# Redesigning an antibody against a lipocalin-like protein

The target is a lipocalin-like domain-containing protein from Bacteroidota.

Target sequence: MKKALSLLILILTISACTSDKKQNAIEGTWRLISAETTEKDSTFSTFNAKTKMIKIINDSHFAFFNHDLNNGKDSTAAVFFGGGGKYTLKDSMYTENLEYFSNRQWENNKFEFVVKVKNDTLIQKGIEKVEKLGIDRIIVEKYVREK

Starting antibody Fv, with heavy (HC) and light (LC) chains each numbered sequentially: VH: QVQLTESGPGLVAPSQSLSITCTVSGFSLADYSIHWVRQPPGKGLEWLVVIKMFNVVFYNSALKSRLSISKDNSKSQVFLKMNSLQTDDTAMYYCAREHKTFYWGQGTTLTVSS VL: DIELTQSPATLSVTPGDSVSLSCRASQSIKSDLHWYQQKSHESPRLLIKYASTLASGIPSRFSGSGSGTDFTLSINSVETEDFGMYFCQQDKSVRTTFGGGTKLEIK

Structure prediction before any mutation:
């Protein structure tokens, strides 16, 4: 009697712990595969095939890292940056607060993007505006889910 | 304070290559576009090239076969190279930071002469 | 590329005259047009930004007007220090361009 009741309570607690949240379609680890910028009257690629950028999105936070694929050995082509913060998602409107960034002058800017996930492809589109730096551009980034 | 300082060889023979450097201070080179503009004596301003974030480059179409640009963010330096110099490449060479409008360097003179 | 045509090429005036300088774009650049003054052996000095906004530290006798393709720099009561070259610049495109310049000289 007591052993059966203890087993039932344990089973109930395990079930309750495992079933309390929905995962967003945007959650996961994503690898950048294309980037376009529209600035002034021009649209051009900002994708660099000699670098690798990943974006990690969990249920509350995002993070990203980008580095050149030559281990920083060429100082004229060397790249490393990373950042992150909290985000909200309302329907397709993804709003991120860039609390952390290796370029500190970008920190604490909020960016709103329309996001869409289809067939393990994430498309992120919106305006990057950083008044202090005179940045005002439309970006369109495409990612594939990293396994 | 924002500053841009151009440095170069001053005098170069025809058919040689130009290499001039723009050294910047008071801002991060990774965050801004840098332009090169030249001015032949007694003439107007001719835009040459911009290097943008992520090393995106746009060249003056008439000159792009002879121009290259690179930068080193860790040294705060932008490098302009021009090949196959001729006497009509004699000019003052400016670098400028774009932040809505241009913030100009002082310029450096290049003379192409035998 | 967006061409900028400045006129006249030379403008000879007496101090105290009021003058207008023209810049015409080959296609609409909305208000993305800037005016510079350049004196001998100096870097260009920004006078007017975005067609009509006076740059910091520039005397109020300078003003700018226009939009689209036709732009004007006006100097009310020219002073001796105003003689020199004047250039317009468009940055509607990432490929910025400059006008050929107007020389303002003493008569």
């Amino acid at each position: 009697m007591k052993k059966a009741l203890s087993l039932l309570i344990l089973i109930l607690t395990i079930s309750a712990c495992t079933s309390d949240k929905k995962q967003n379609a945007i959650e996961g680890t994503w690898r950048l595969i294309s980037a376009e910028t529209t600035e002034k009257d021009s649209t051009f690629s900002t994708f660099n095939a000699k670098t690798k950028m990943i974006k990690i999105i969990n249920d509350s936070h995002f993070a990203f890292f980008n580095h050149d694929l030559n281990n920083g050995k060429d100082s004229t082509a060397a790249v490393f940056f990373g950042g992150g913060g909290k985000y909200t998602l309302k329907d397709s409107m993804y709003t991120e607060n860039l609390e952390y960034f290796s370029n500190r002058q970008w920190e604490n800017n909020k960016f709103e993007f329309v996001v869409k996930v289809k067939n393990d492809t994430l498309i992120q589109k919106g305006i990057e505006k950083v008044e202090k730096l005179g940045i005002d551009r439309i970006i369109v980034e495409k990612y594939v889910r990293e396994k | 304070q924002v500053q841009l300082t151009e440095s170069g060889p001053g005098l170069v023979a025809p058919s040689q290559s130009l290499s001039i450097t723009c050294t910047v201070s008071g801002f991060s080179l990774a965050d801004y576009s840098i332009h090169w503009v030249r001015q032949p004596p007694g003439k107007g301003l001719e835009w040459l090239v911009v290097i943008k974030m992520f090393n995106v480059v746009f060249y003056n179409s008439a000159l792009k076969s002879r121009l290259s640009i690179s930068k080193d963010n860790s040294k705060s330096q932008v490098f302009l190279k021009m090949n196959s110099l001729q006497t009509d490449d004699t000019a003052m060479y400016y670098c400028a930071r774009e932040h809505k409008t241009f913030y100009w360097g002082q310029g450096t003179t290049l003379t192409v002469s035998s | 590329d967006i061409e900028l045509t400045q006129s006249p090429a030379t403008l000879s005036v007496t101090p105290g005259d009021s003058v207008s300088l023209s810049c015409r774009a080959s296609q609409s650049i909305k208000s993305d047009l800037h005016w510079y003054q350049q004196k001998s052996h100096e870097s260009p000095r920004l006078l007017i930004k975005y067609a009509s906004t006076l740059a910091s530290g520039i005397p109020s006798r300078f003003s700018g007007s226009g939009s689209g393709t036709d732009f004007t720099l006006s100097i009310n009561s020219v002073e001796t220090e105003d003689f020199g070259m004047y250039f317009c610049q468009q940055d509607k495109s990432v490929r910025t361009t400059f006008g050929g310049g107007t020389k303002l000289e003493i008569k």

All structures and binding effects here are computed predictions, not measurements.

## Around target E39 to F44

Step 1 combines HC F54T, HC F58L and LC V94T. The original side chains rest against target F81, F44 and S42, respectively. Does this variant hold on to the target more tightly?

Prediction: Seemingly not; its grip loosens sharply. No reliable bound structure emerges, so contacts cannot tell us which change is responsible. The starting design remains the reference, the best design so far, on which each step builds.

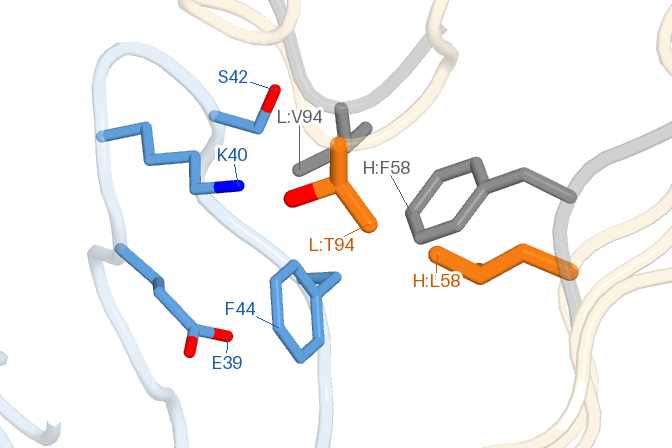
LC V94T and HC F58L near target E39, K40, S42 and F44, with old side chains gray, new ones orange and target residues blue. The close-ups each come from a single predicted structure, whose polar contacts are dashed; some don't hold up in repeat predictions, and the text doesn't count them.

Step 2 alters two salt bridges. HC K52 pairs with target E39 while leaning on F44, and HC E98 pairs with target K40. Do HC K52L and HC E98D improve recognition?

Prediction: No, recognition becomes much worse. HC D98 keeps its bridge and HC L52 still meets target F44, but the E39 bridge disappears and HC M53 leaves target W106. Losing lysine's charge is the likeliest cause.

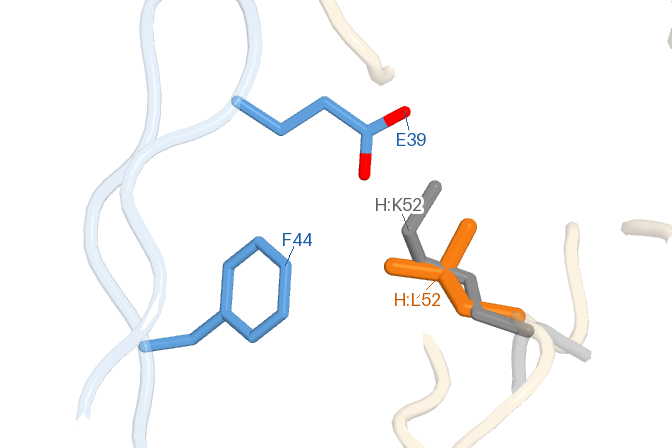
HC K52L beside target E39 and F44.

Step 3 concerns LC V94, in the CDR-L3 loop, which touches target S42. If we swap in LC V94I, does the antibody hold on any differently?

Prediction: Yes, it holds on better. Isoleucine reaches target K40 and F44, and its backbone hydrogen-bonds to D41. One extra carbon may help cover the F44 ring. This design becomes the reference.

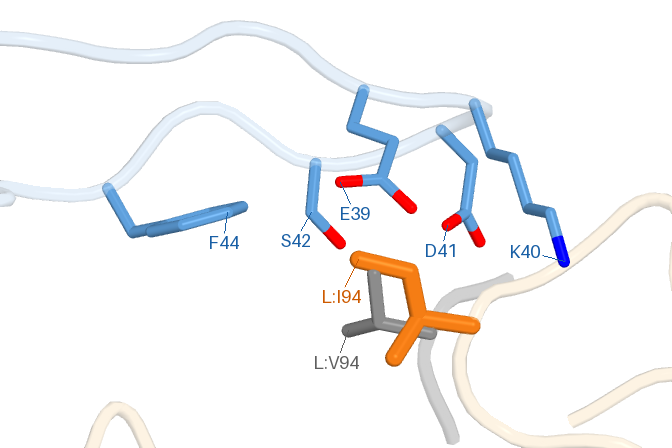
LC V94I among target E39, K40, D41, S42 and F44.

In step 4, LC S93R replaces a serine that hydrogen-bonds to target D41. What does that do to affinity?

Prediction: It leaves it about the same. Arginine forms no salt bridge with target D41 and only grazes K40, suggesting that serine's bond contributes little. The change is not kept.

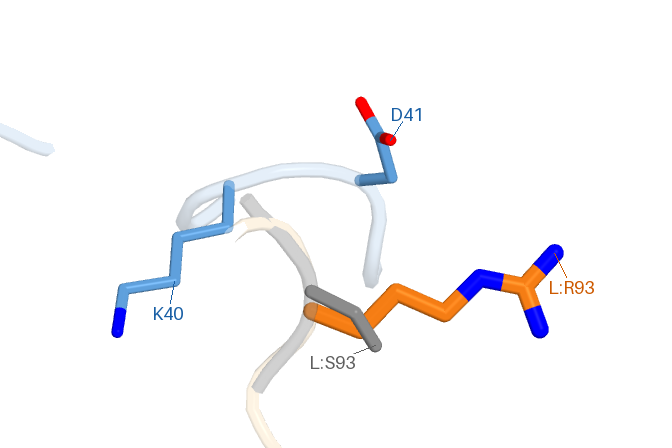
LC S93R near target K40 and D41.

Step 5 pairs HC F58L with LC D91W. HC F58 lies against target S42 and F44, while the LC D91 backbone hydrogen-bonds to target K40. Do these changes affect binding?

Prediction: They seem to; binding improves. LC W91 keeps the backbone bond and also presses against target K40, while HC L58 retains target F44. HC K52 gains contact with target F44, and HC F54 with target F101 and N103, although HC E98 loses its salt bridge. Tryptophan may suit lysine's long hydrocarbon stem, but neither change is tested alone. Both enter the reference.

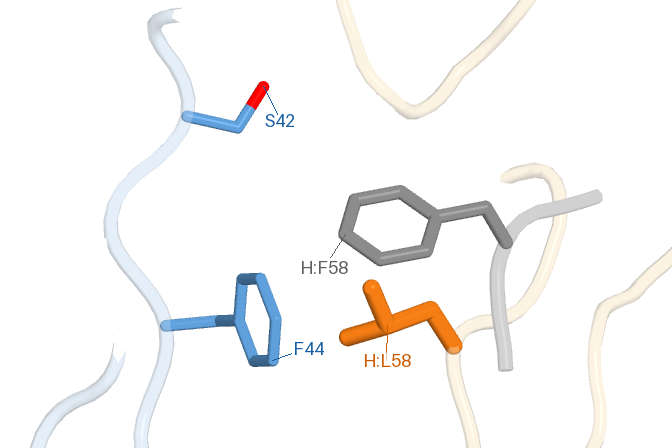
HC F58L beside target S42 and F44.

Step 6 brings HC N55V, LC D32W and LC I94E. HC N55 skims target T76 to V79, LC D32 forms a salt bridge with target K40, and LC I94 now contacts target S42 and F44. Does the trio make a weaker binder?

Prediction: Yes, far weaker. HC V55 picks up target N48 and V79, but LC W32 meets target K40 without a charge pair, and LC E94 loses target S42. A carboxylate against the greasy F44 ring is one plausible cost.

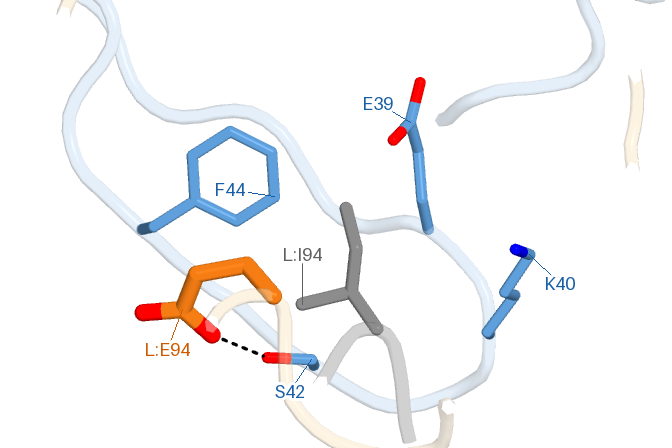
LC I94E near target E39, K40, S42 and F44.

Step 7 combines the reversal HC L58F with LC I94L. Both current residues touch target F44, and LC I94 also has a backbone hydrogen bond to target S42. Does this variant hold on more tightly?

Prediction: Seemingly not; its grip loosens. Both replacements still reach target F44, but LC L94 trades target S42 for a backbone bond with K40, and HC F54 loses target F101. Shape appears to matter here as well as hydrophobicity.

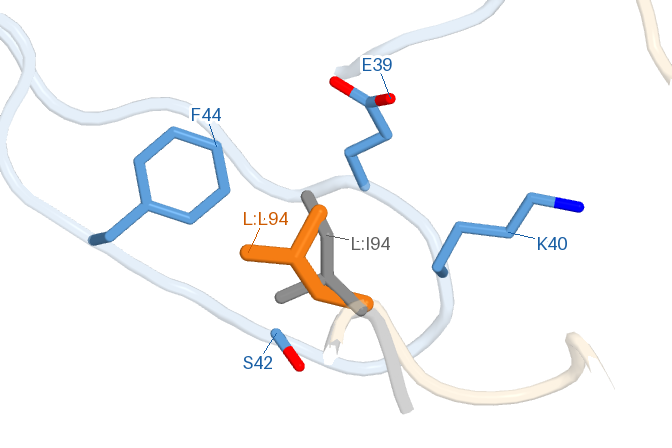
LC I94L near target E39, K40, S42 and F44.

## The heavy-chain loops facing target N103, E39 and L133

Step 8 enlarges HC A30, a CDR-H1 residue that just brushes target N103. Does HC A30L improve recognition?

Prediction: No; recognition is essentially unaffected. The HC L30 backbone hydrogen-bonds to target N103 as HC D31 loses its own bond there, probably an even trade. The step 5 design remains the reference.

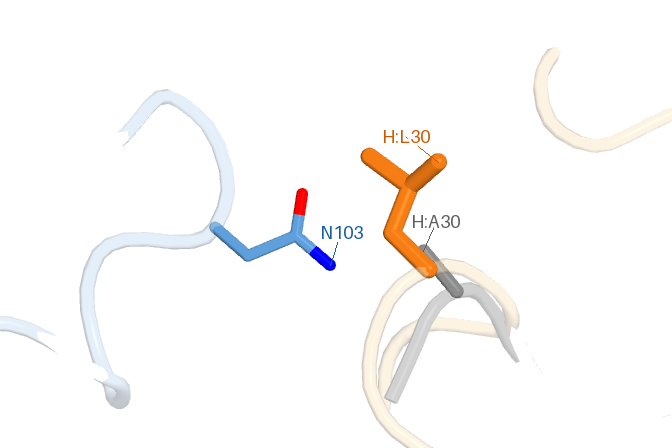
HC A30L beside target N103.

Step 9 changes only HC K52, the CDR-H2 lysine that pairs with target E39 and lies on F44. With HC K52H, does the antibody hold on any differently?

Prediction: Yes, it loses much of its hold. Histidine keeps target F44 but offers E39 only a hydrogen bond. HC M53 also loses target W106, and HC F54 loses target F101 and N103. A shorter, mostly neutral side chain apparently cannot anchor this loop as lysine does.

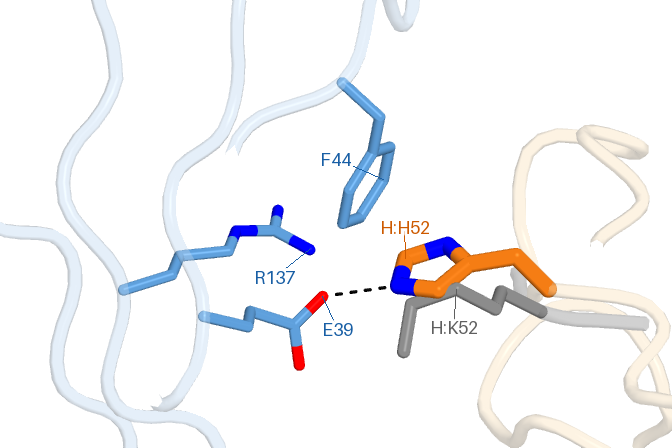
HC K52H near target E39, F44 and R137.

Step 10 introduces HC Y32F, HC M53Q and HC H99F. HC Y32 and HC H99 both touch target L133, with the histidine also hydrogen-bonding to the K132 backbone. HC M53 rests on target W106. What do these changes do to affinity?

Prediction: They raise it. HC F32 stays on target L133, HC F99 spreads across target K132, L133 and G134, and HC Q53 meets target I135. HC F54 takes over target W106. Broader nonpolar contact may outweigh the loss of several polar links, including the salt bridge from HC K100 to target E131. The three effects cannot be separated, and all three changes join the reference.

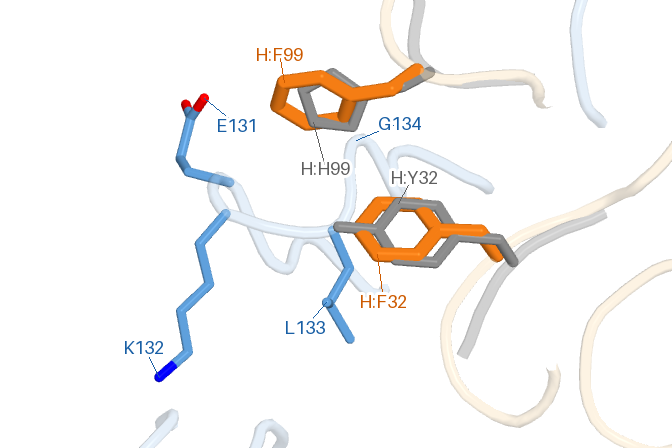
HC H99F and HC Y32F around target E131, K132, L133 and G134.

## Target F44 and its surroundings

Step 11 makes HC A30T, LC D32A and LC I94V. The HC A30 backbone now bonds to target N103, LC D32 has no lasting partner, and LC I94 sits on target S42 and F44. Do these changes affect binding?

Prediction: They don't appear to. HC T30 only skims target N103, LC A32 stays unengaged, and LC V94 keeps target S42 and F44 while adding E39. Isoleucine's earlier advantage may depend on its surroundings, or the other changes may mask its loss. None is kept.

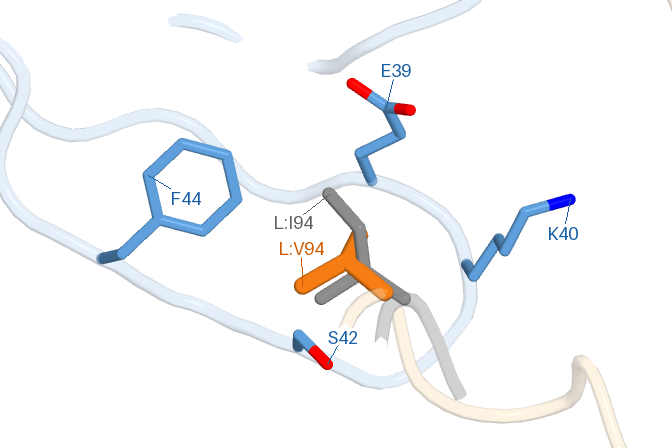
LC I94V near target E39, K40, S42 and F44.

Step 12 preserves the positive charge of HC K52, still the partner of target E39 and F44. Does HC K52R make a weaker binder?

Prediction: Yes, weaker. Arginine keeps both interactions but brings its charge close to target R137, and HC Q53 loses target I135. Repulsion and extra bulk are likely costs, while the surviving salt bridge may explain why the drop is milder than with histidine.

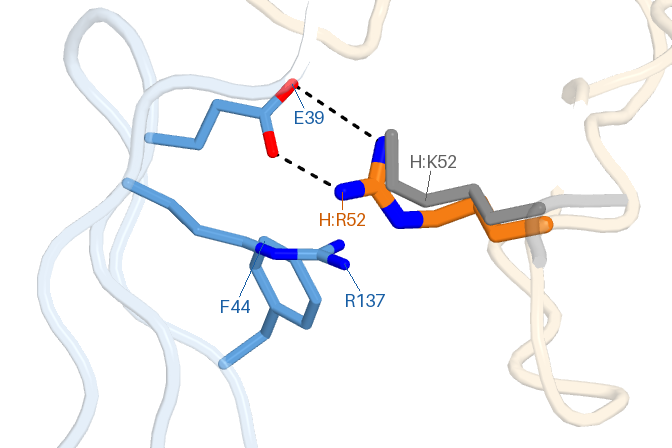
HC K52R near target E39, F44 and R137.

Step 13 pairs HC Q53W with HC V56I. The glutamine touches target I135, and the valine spans target F44 and T46. Does this variant grip more tightly?

Prediction: Seemingly not; its grip loosens. HC W53 leaves target I135 for F81, F101 and W106, while HC I56 keeps only target T46. The new aromatic contacts may not repay the loss of F44, or tryptophan may crowd a patch that HC F54 already occupies.

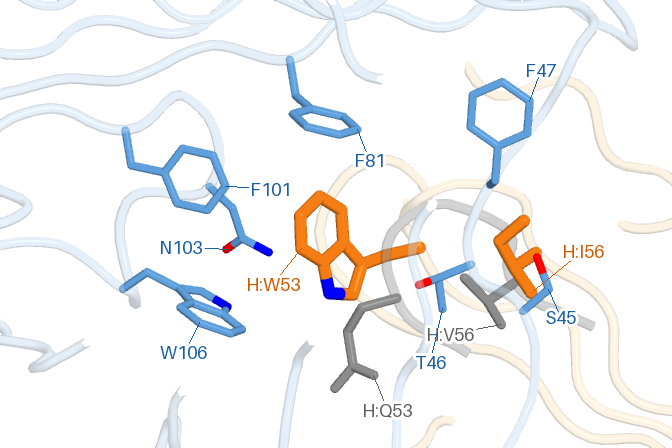
HC Q53W and HC V56I with target T46, F81, F101 and W106.

Step 14 places a large ring where HC L58 meets target F44. Does HC L58W improve recognition?

Prediction: No, recognition worsens greatly. Tryptophan touches both target S42 and F44, but LC I94 no longer rests against S42, and framework residue HC F79 loses target T76. The ring probably takes up room that the neighboring light chain needs.

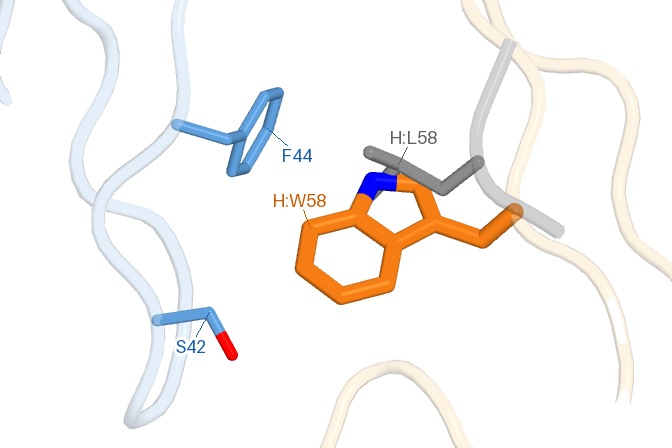
HC L58W beside target S42 and F44.

## The patch around target L133

Step 15 combines HC F32W, HC F99A and LC D32S. Both phenylalanines touch target L133, and HC F99, in CDR-H3, also covers target K132 and G134. LC D32 has no consistent contact. Does this variant hold on any differently?

Prediction: Yes, its hold weakens. HC W32 keeps target L133, but neither HC A99 nor LC S32 engages the target steadily. Removing the HC F99 ring is the most plausible cause, though the other changes may contribute.

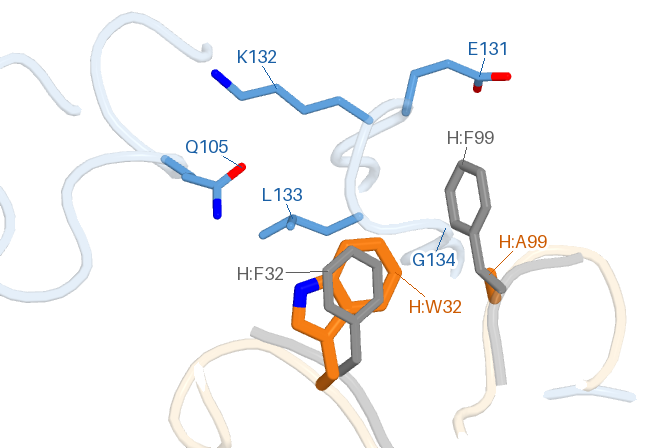
HC F99A and HC F32W near target Q105 and E131 to G134.

## Along the CDR-H2 loop

Step 16 shifts a positive charge along the loop with HC K52L and HC F54K. HC K52 engages target E39 and F44, while HC F54 nestles among target F81, F101, N103 and W106. What happens to affinity?

Prediction: It falls steeply. HC L52 retains only target F44, and HC K54 leaves the aromatic patch for target T46, close to positively charged R137. The missing salt bridge, lost ring contacts and charge repulsion probably add up.

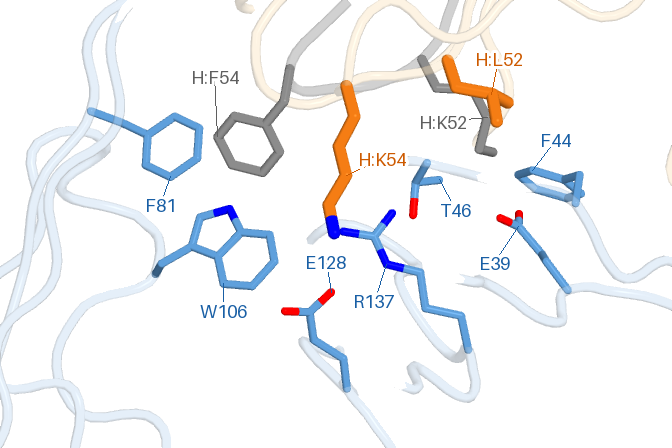
HC F54K and HC K52L with target E39, F44, T46, F81, W106 and R137.

Step 17 pairs HC N55H with HC L58I. The asparagine lightly brushes target T76 and A78, and the leucine rests on target F44. Do these changes affect binding?

Prediction: Apparently not. HC H55 only grazes target T76, A78 and V79, and HC I58 keeps target F44. A peripheral change and a same-size aliphatic swap plausibly disturb little. The reference stands.

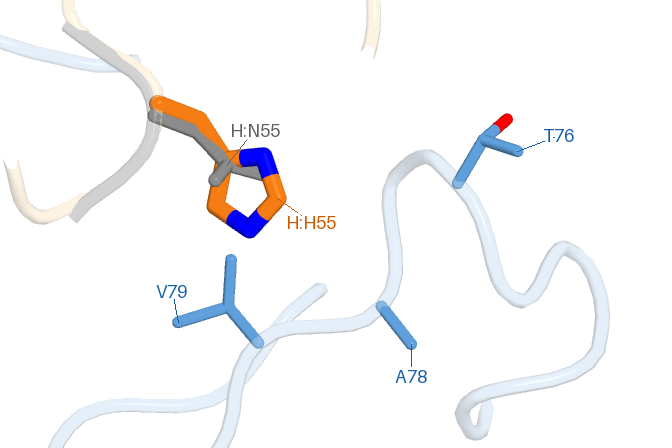
HC N55H near target T76, A78 and V79.

## The whole interface

The best design comes from step 10 and is predicted to bind far better than the start. It carries HC Y32F, HC M53Q, HC F58L, HC H99F, LC D91W and LC V94I.

Its sequence: VH: QVQLTESGPGLVAPSQSLSITCTVSGFSLADFSIHWVRQPPGKGLEWLVVIKQFNVVLYNSALKSRLSISKDNSKSQVFLKMNSLQTDDTAMYYCAREFKTFYWGQGTTLTVSS VL: DIELTQSPATLSVTPGDSVSLSCRASQSIKSDLHWYQQKSHESPRLLIKYASTLASGIPSRFSGSGSGTDFTLSINSVETEDFGMYFCQQWKSIRTTFGGGTKLEIK

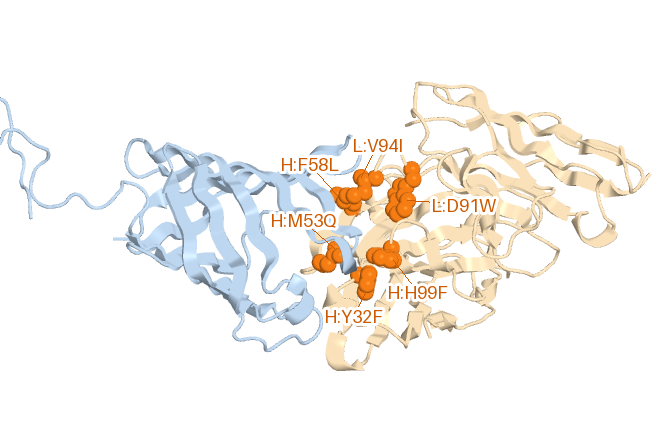
The final complex, with the target pale blue, the antibody pale orange and side chains that differ from the start as orange spheres.

The predictions favor a precisely placed charge surrounded by well-fitting nonpolar groups. The clearest preference is lysine at HC 52, paired with target E39; even arginine falls short. Around target F44, they favor moderate aliphatic side chains: valine at HC 56, leucine or isoleucine at HC 58, and isoleucine at LC 94, where valine can suffice in some settings.

They also favor aromatic rings at three sites, though this evidence comes from combined changes: HC F54 against target F81, F101 and W106, HC F32 and HC F99 around target L133, and LC W91 along target K40. HC 30, HC 55 and LC 93 appear to leave more freedom.

The predictions argue against neutralizing HC 52, bringing positive charge near target R137, forcing tryptophan into HC 58 and, less certainly, putting a charge at HC 54 or LC 94. A larger side chain that adds contacts can still lower predicted affinity, so check what its neighbors lose.